# Fitting a minibinder to a response regulator surface

A methionine stands out from a helix of the target, with leucines on one side and acidic residues on the other. The target is a response regulatory domain-containing protein from Alphaproteobacteria, and its partner is a 63-residue minibinder.

Target sequence: MARILIVEDEMLVAMLIEDALTDLGHEIVGPAMRLETALEAASSQQFDFAILDINLAGKQSFPVADCLSQRGIPFMFASGYGAAGLSAPYLSAKVIQKPFSPRELGDALKNL

Starting binder: NPMTKEEQREYDLKSLKIMIDRVIELIKDVKEKGYSKEEIEKTRKRIARYLKEIFESIKKLLQ

Here is the predicted structure of the unmutated complex.
């Protein structure tokens, strides 16, 4: 069991992530739907992993990834365009492509 | 960064299929895993959330 931060502004995607994580016995932190809220959570809350939408309400979530990297907390991105939305230093970061099923998310999390 | 109209439709159809398949899987789990009364109630609430989104997705796609 892990505590997992969800950074996602799309309600359907957040629901699918919550459903998958609950099935796996994980606890959910969030969802954080705006960059400011996500930065606050990433800097101060206790969790073991994060799932970051690359585009969060029109802003990119890379500052959140920067904060997580500094804290040594692993994460992956979610993206409608796969890896195409990534930029340095995250060009090789793990990405799950939206839309995804709860099973696909579960599979992606097995390599934690 | 906005999707084209065609990309958005494909995304929405894939999302619809994912939700429908998940509902079916949740129904099968109740029988196959021998759920308690409490687990059945939780599963019904999960399914209800999906059914609402499925209905809204279908309405959007038929416009």

Nothing here is measured in a lab: the structures are computed, and each effect is judged from the predicted interface.

At the start, the binder's first helix lays I18 against target L16, P99, F100 and S101, while its second sets Y50 against target M15, L16 and D19. Binder R22 and R46 both form salt bridges with target D19 and D23. Every mutation is made in the binder, and each design is compared with the parent sequence, the best one so far.

## The target's helix and neighbouring loop

Problem: What happens when R46A, Y50F and E53G are made together?

Solution: The combination is predicted to be strongly deleterious. No reliable binding arrangement emerges, so new contacts cannot be read. Alanine cannot bridge to target D19 and D23, phenylalanine lacks the hydroxyl that bonded to D19, and glycine has no side chain to cover L12 and M15. Any of these could contribute.

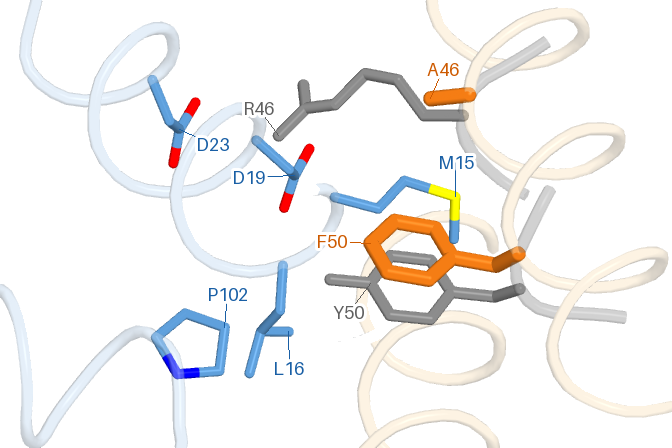
Y50F and R46A near target M15, L16, D19 and D23, with old side chains gray, new ones orange and target residues blue. Dashes in these pictures mark polar contacts in a single prediction; the text counts only contacts that most of the models share.

Problem: How do K14R and R49I fare?

Solution: They are predicted to be deleterious. R14 stays against target P99 and adds a salt bridge to E104, while I49 keeps target M15 but gives up the bridge to E18. Elsewhere, binder R46 loses target D23 and binder D29 approaches that acid, so poorer charge pairing may be responsible.

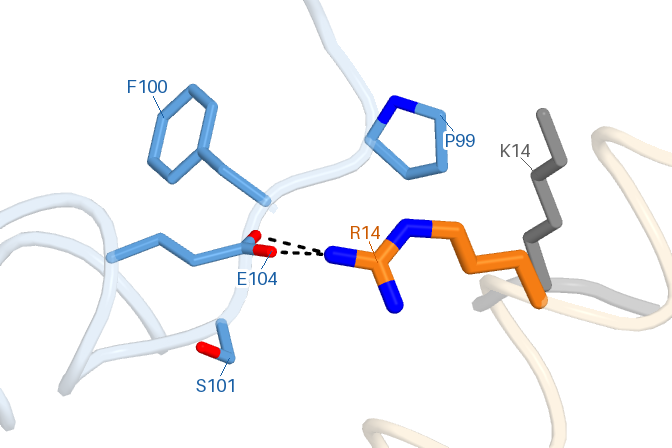
K14R beside target P99, F100, S101 and E104.

Problem: What follows from R46K and Y50R, two positive side chains facing the target's acids?

Solution: This design is predicted to be strongly deleterious. Both new residues pair with target D19, but position 46 loses target D23 and position 50 loses target L16. Extra charge apparently does not make up for the original fit.

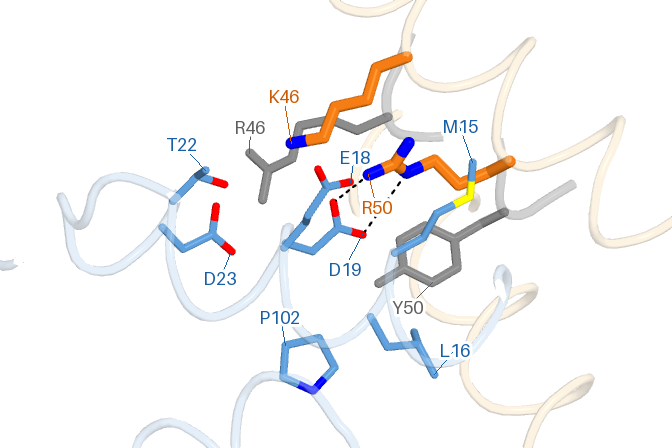
Y50R and R46K facing target M15, L16, D19 and D23.

Problem: What do P2N and E53F do?

Solution: The pair is predicted to be beneficial, and both enter the parent sequence. F53 retains the glutamate's contacts with target L12 and M15 and adds M11, plausibly because a ring suits this oily patch better than an acid. N2 makes a backbone hydrogen bond to target Y81, which proline only grazed, so either mutation could supply the gain.

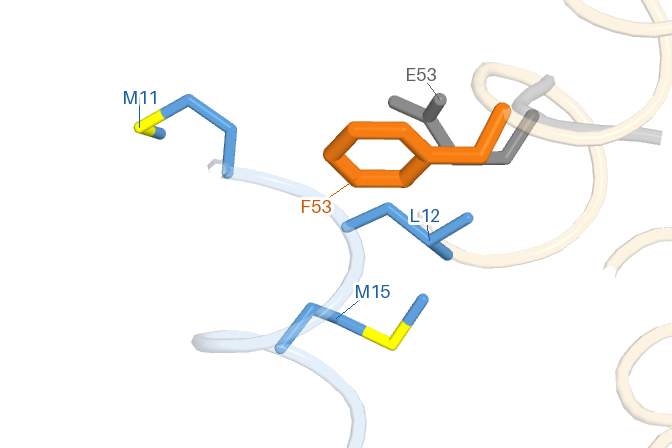
E53F against target M11, L12 and M15.

Problem: How does the parent sequence respond to I18Y with R46K?

Solution: The change is predicted to be strongly deleterious, and the binder can no longer be placed with confidence. I18 sat against target P99, F100 and S101, where tyrosine may be too bulky. Lysine could also disturb the bridges that R46 made to target D19 and D23.

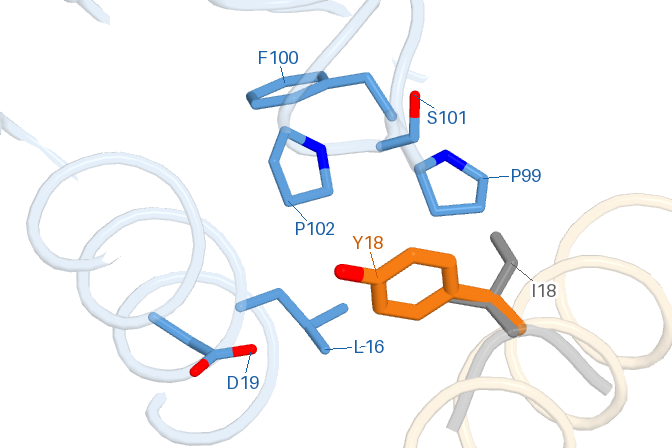
I18Y near target L16, P99, F100 and S101.

Problem: Suppose R22Y and Y50K exchange a ring and a positive charge between the helices. What results?

Solution: The exchange is predicted to be deleterious. Y22 keeps target P102, and K50 takes over the salt bridges to target D19 and D23. However, position 50 leaves target M15 and L16 and the binder shifts, suggesting that the bridges alone do not hold it in place.

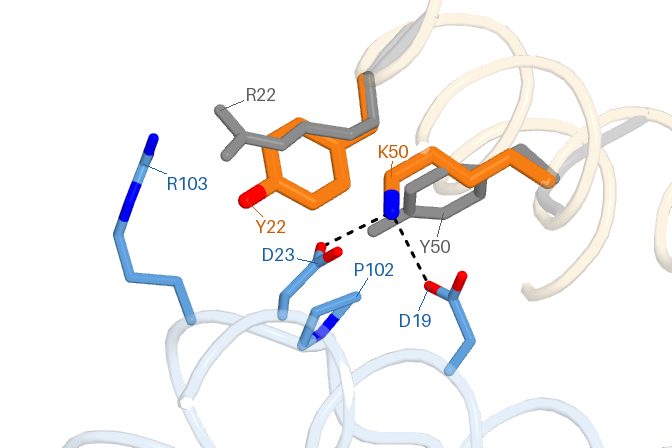
Y50K and R22Y near target D19, D23 and P102, with the old binder overlaid on the new pose.

## The borders of the hydrophobic patch

Problem: What is the effect of M19Q, I24K and R49I?

Solution: Together they are predicted to be beneficial, and all three are carried forward. I49 trades the bridge to target E18 for contact with M11 as well as M15, a reasonable setting for a nonpolar side chain. Q19 touches target L12 as methionine did, and position 24 still has no lasting target contact. Binder M3 also settles against target G80 and Y81. Since R49I appeared earlier in a deleterious pair, it cannot simply take the credit.

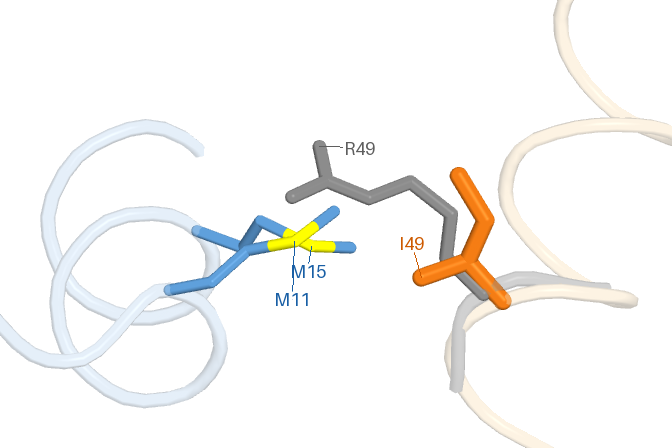
R49I beside target M11 and M15, with the old binder overlaid on the new pose.

Problem: Where do R22V and L26K lead?

Solution: This pair is predicted to be beneficial and joins the parent sequence. V22 gives up arginine's bridges to target D19 and D23 and nestles against L16 and P102. K26 reaches target D19 from a position where leucine made no consistent contact. The two seem to divide the work, one packing and the other pairing charges.

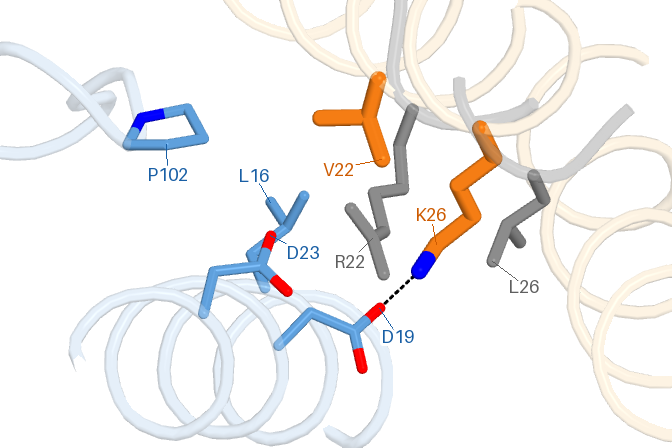
R22V and L26K near target L16, D19, D23 and P102.

## The centre of the patch

Problem: What happens with two valines, M3V and Y50V?

Solution: The result is predicted to be strongly deleterious. Y50 covered target L12, M15 and L16 and hydrogen-bonded to D19 and the M15 backbone, whereas V50 merely brushes M15 and L16. Valine is probably too short here, although V3 also loses methionine's hold on target G80 and Y81.

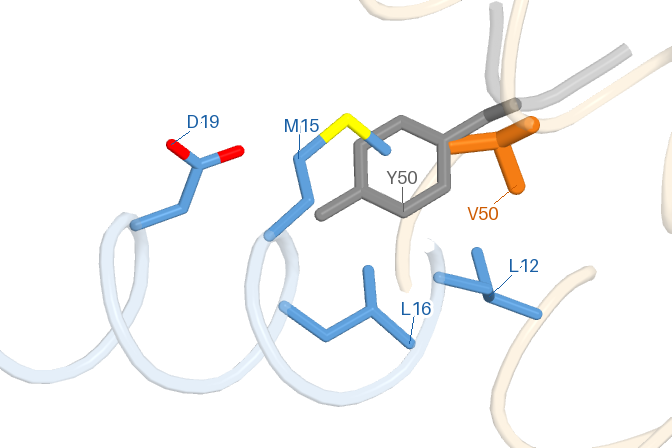
Y50V opposite target L12, M15, L16 and D19.

Problem: How do Y50F and F53V compare with the parent sequence?

Solution: They are predicted to be deleterious. F50 keeps target L12 and M15 but loses L16 and both hydrogen bonds. V53 still touches target M11 and L12, though with a smaller side chain. Thinner packing across the two positions is one possible cause.

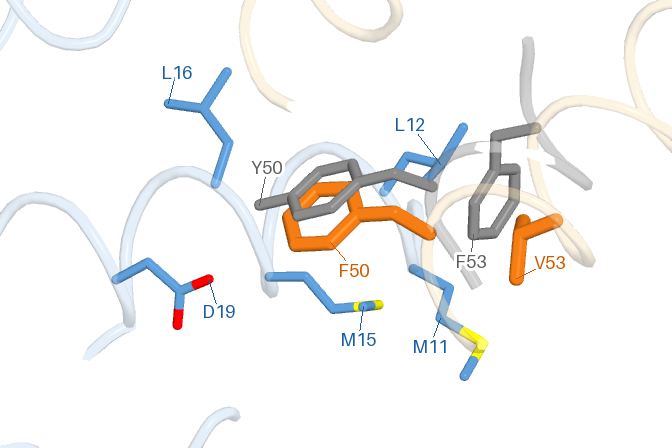
Y50F and F53V against target M11, L12, M15, L16 and D19.

Problem: And Y50M with F53L, at the same positions?

Solution: This version is predicted to be neutral, and the parent sequence stays. L53 preserves contact with target M11 and L12, while M50 touches only target L12 and makes neither of tyrosine's hydrogen bonds. Those bonds therefore seem dispensable in this setting. The contacts do not explain why this pair fares better than the previous one.

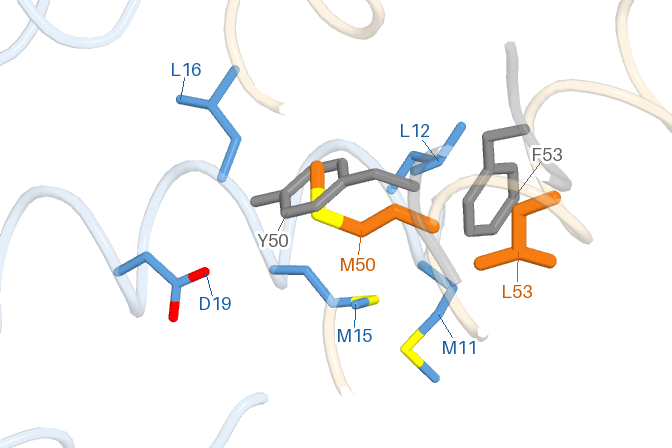
Y50M and F53L against target M11, L12, M15, L16 and D19.

## The binder's amino terminus and helical faces

Problem: What comes of N1W and R46H?

Solution: These mutations are predicted to be strongly deleterious. W1 keeps asparagine's contact with target Y81, adds a hydrogen bond to it and reaches G80. H46, however, only skims the target, where arginine lay on M15 and bridged to E18 and D19. Losing that long, charged side chain is the likelier cause.

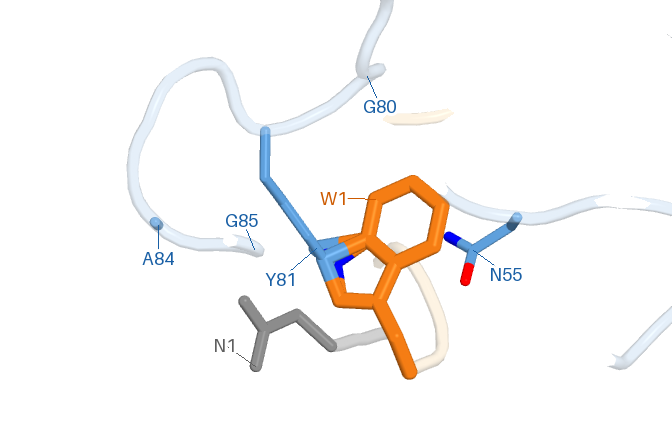
N1W near target G80, Y81, A84 and G85.

Problem: What if E7D and Y50A shorten two side chains?

Solution: The shortening is predicted to be strongly deleterious. Position 7 loses only a glancing contact with target Y81. A50 hardly reaches target L12 and M15 and loses L16 and D19 altogether. As with valine, a small residue probably leaves the centre underfilled.

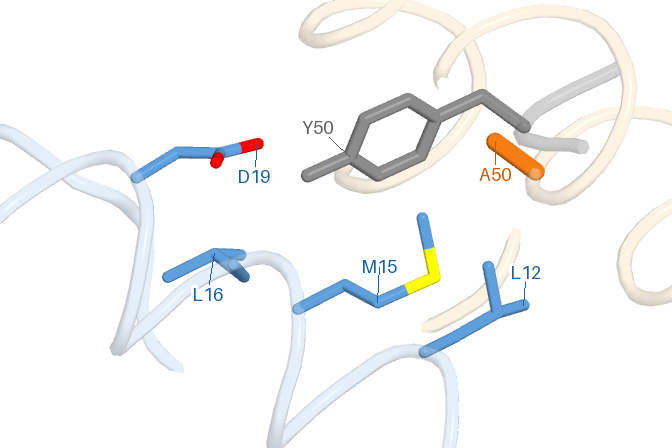
Y50A opposite target L12, M15, L16 and D19.

Problem: How does R46V perform alongside the larger ring of Y50W?

Solution: The design is predicted to be strongly deleterious. W50 still covers target L12, M15 and L16, but without tyrosine's hydrogen bonds, and V46 cannot bridge to target E18 or D19. Binder I18 and V22 also come away from target L16. The missing charge, an oversized ring or both may be responsible.

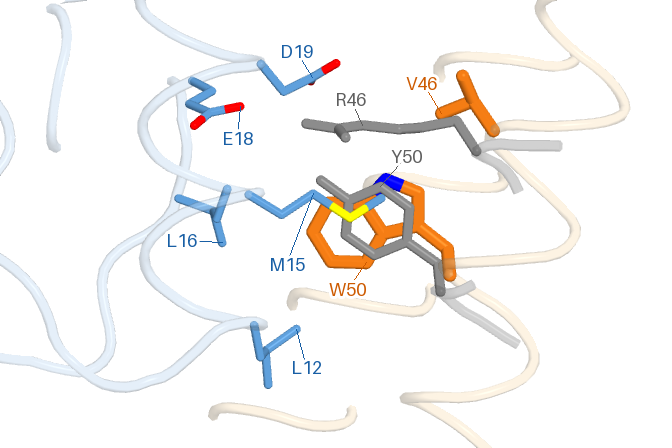
Y50W and R46V near target L12, M15, L16, E18 and D19.

Problem: What do K26L and I49S bring?

Solution: Their joint effect is predicted to be deleterious. L26 loses lysine's salt bridge to target D19, and the small, polar S49 keeps target M15 but no longer reaches M11. This fits a preference for charge at 26 and nonpolar bulk at 49, without separating the two.

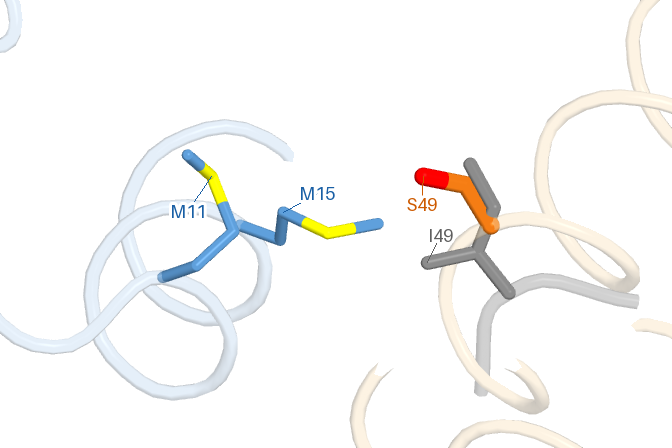
I49S beside target M11 and M15.

Problem: How does the amino terminus respond to N2V and M3L?

Solution: The pair is predicted to be neutral and is not kept. Both positions retain backbone hydrogen bonds to target Y81, and L3 still rests on that residue while losing target G80. Backbone bonds need no particular side chain, which may explain the tolerance.

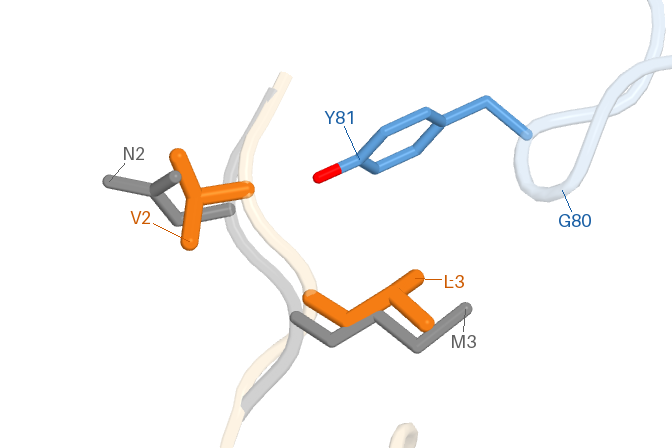
M3L and N2V next to target G80 and Y81.

Problem: What is the outcome of E7I and Y11E?

Solution: It is predicted to be neutral, leaving the parent sequence unchanged. I7 drops a faint contact with target Y81. E11 stays on target P99 but loses tyrosine's contact with K98. This edge of the interface appears to contribute little.

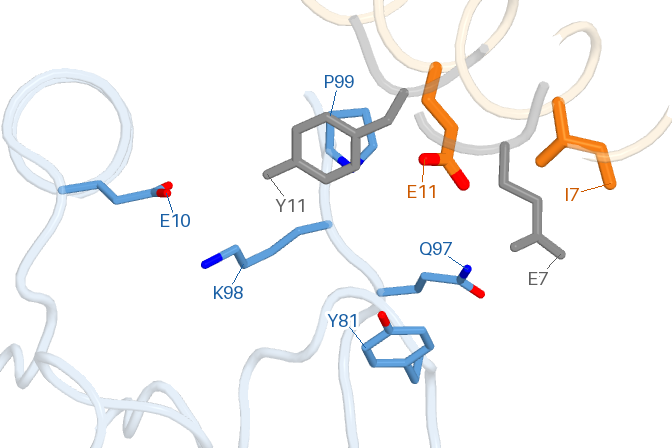
Y11E and E7I near target E10, Y81, K98 and P99.

Problem: What happens when N1W, I18N and F53Y are combined?

Solution: The trio is predicted to be strongly deleterious. W1 stays on target Y81 and adds a backbone hydrogen bond, and Y53 keeps target M11 and L12. N18 bonds to the backbone of target F100 but, of isoleucine's packing on L16, P99, F100 and S101, retains only S101. A polar residue in this largely nonpolar spot is the likeliest cause, though it is not tested alone.

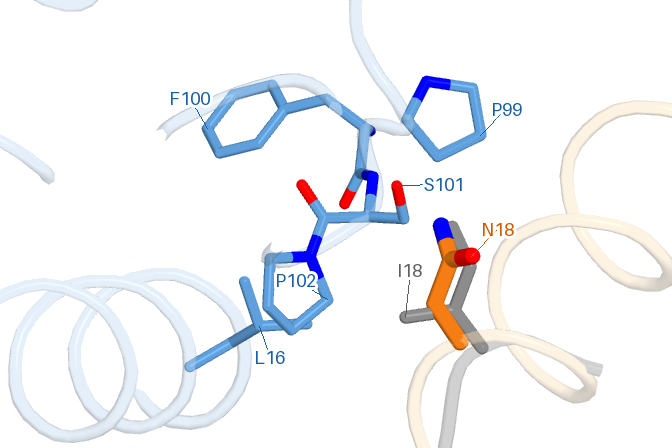
I18N among target L16, P99, F100 and S101.

Problem: What effect do N2H and F53P have?

Solution: They are predicted to be strongly deleterious. H2 loses the backbone bond to target Y81, and P53 keeps target L12 but loses M11. Proline may also distort the second helix, which would fit binder Y50 losing target L16 and its bond to the M15 backbone.

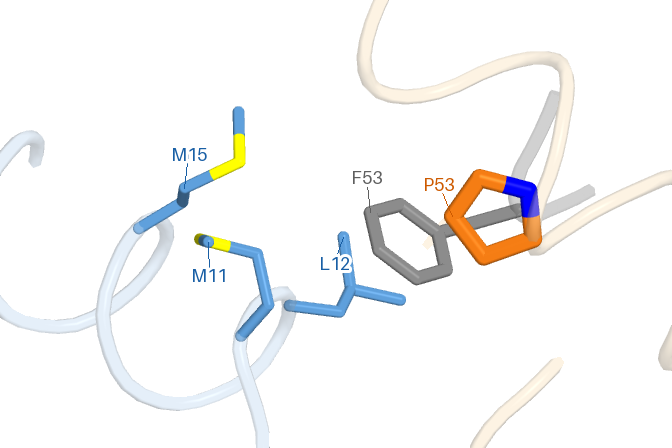
F53P beside target M11, L12 and M15.

## The whole interface

The best design carries P2N, M19Q, R22V, I24K, L26K, R49I and E53F. This set is predicted to be strongly beneficial relative to the start, and its interface is modelled with confidence.

Final binder: NNMTKEEQREYDLKSLKIQIDVVKEKIKDVKEKGYSKEEIEKTRKRIAIYLKFIFESIKKLLQ

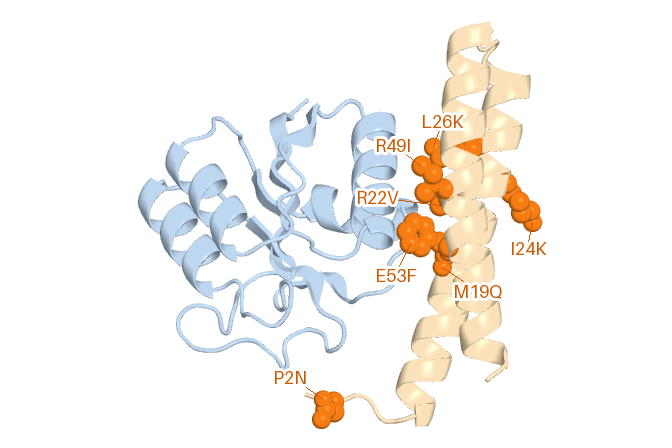
The final complex, with the target pale blue, the binder pale orange and side chains that differ from the start as orange spheres.

The predictions favor a binder that covers target M11, L12, M15 and L16 with substantial, mostly nonpolar side chains: isoleucine at 49, tyrosine at 50 and phenylalanine at 53, with methionine at 50 and leucine at 53 a tolerated pair. On the first helix, they favor I18 and V22, which link target L16 to the stretch from P99 to P102.

Beside this core, they favor long, positive side chains, with R46 reaching target E18 and D19 and K26 reaching target D19. The binder's amino terminus holds target Y81 partly through backbone bonds and accepts some variation, as do binder positions 7 and 11.

Because the mutations come in groups, each single-position preference is an inference. With that limit, the predictions argue against replacing binder R46, putting a small or positively charged residue at 50, placing tyrosine or asparagine at 18, or introducing proline at 53.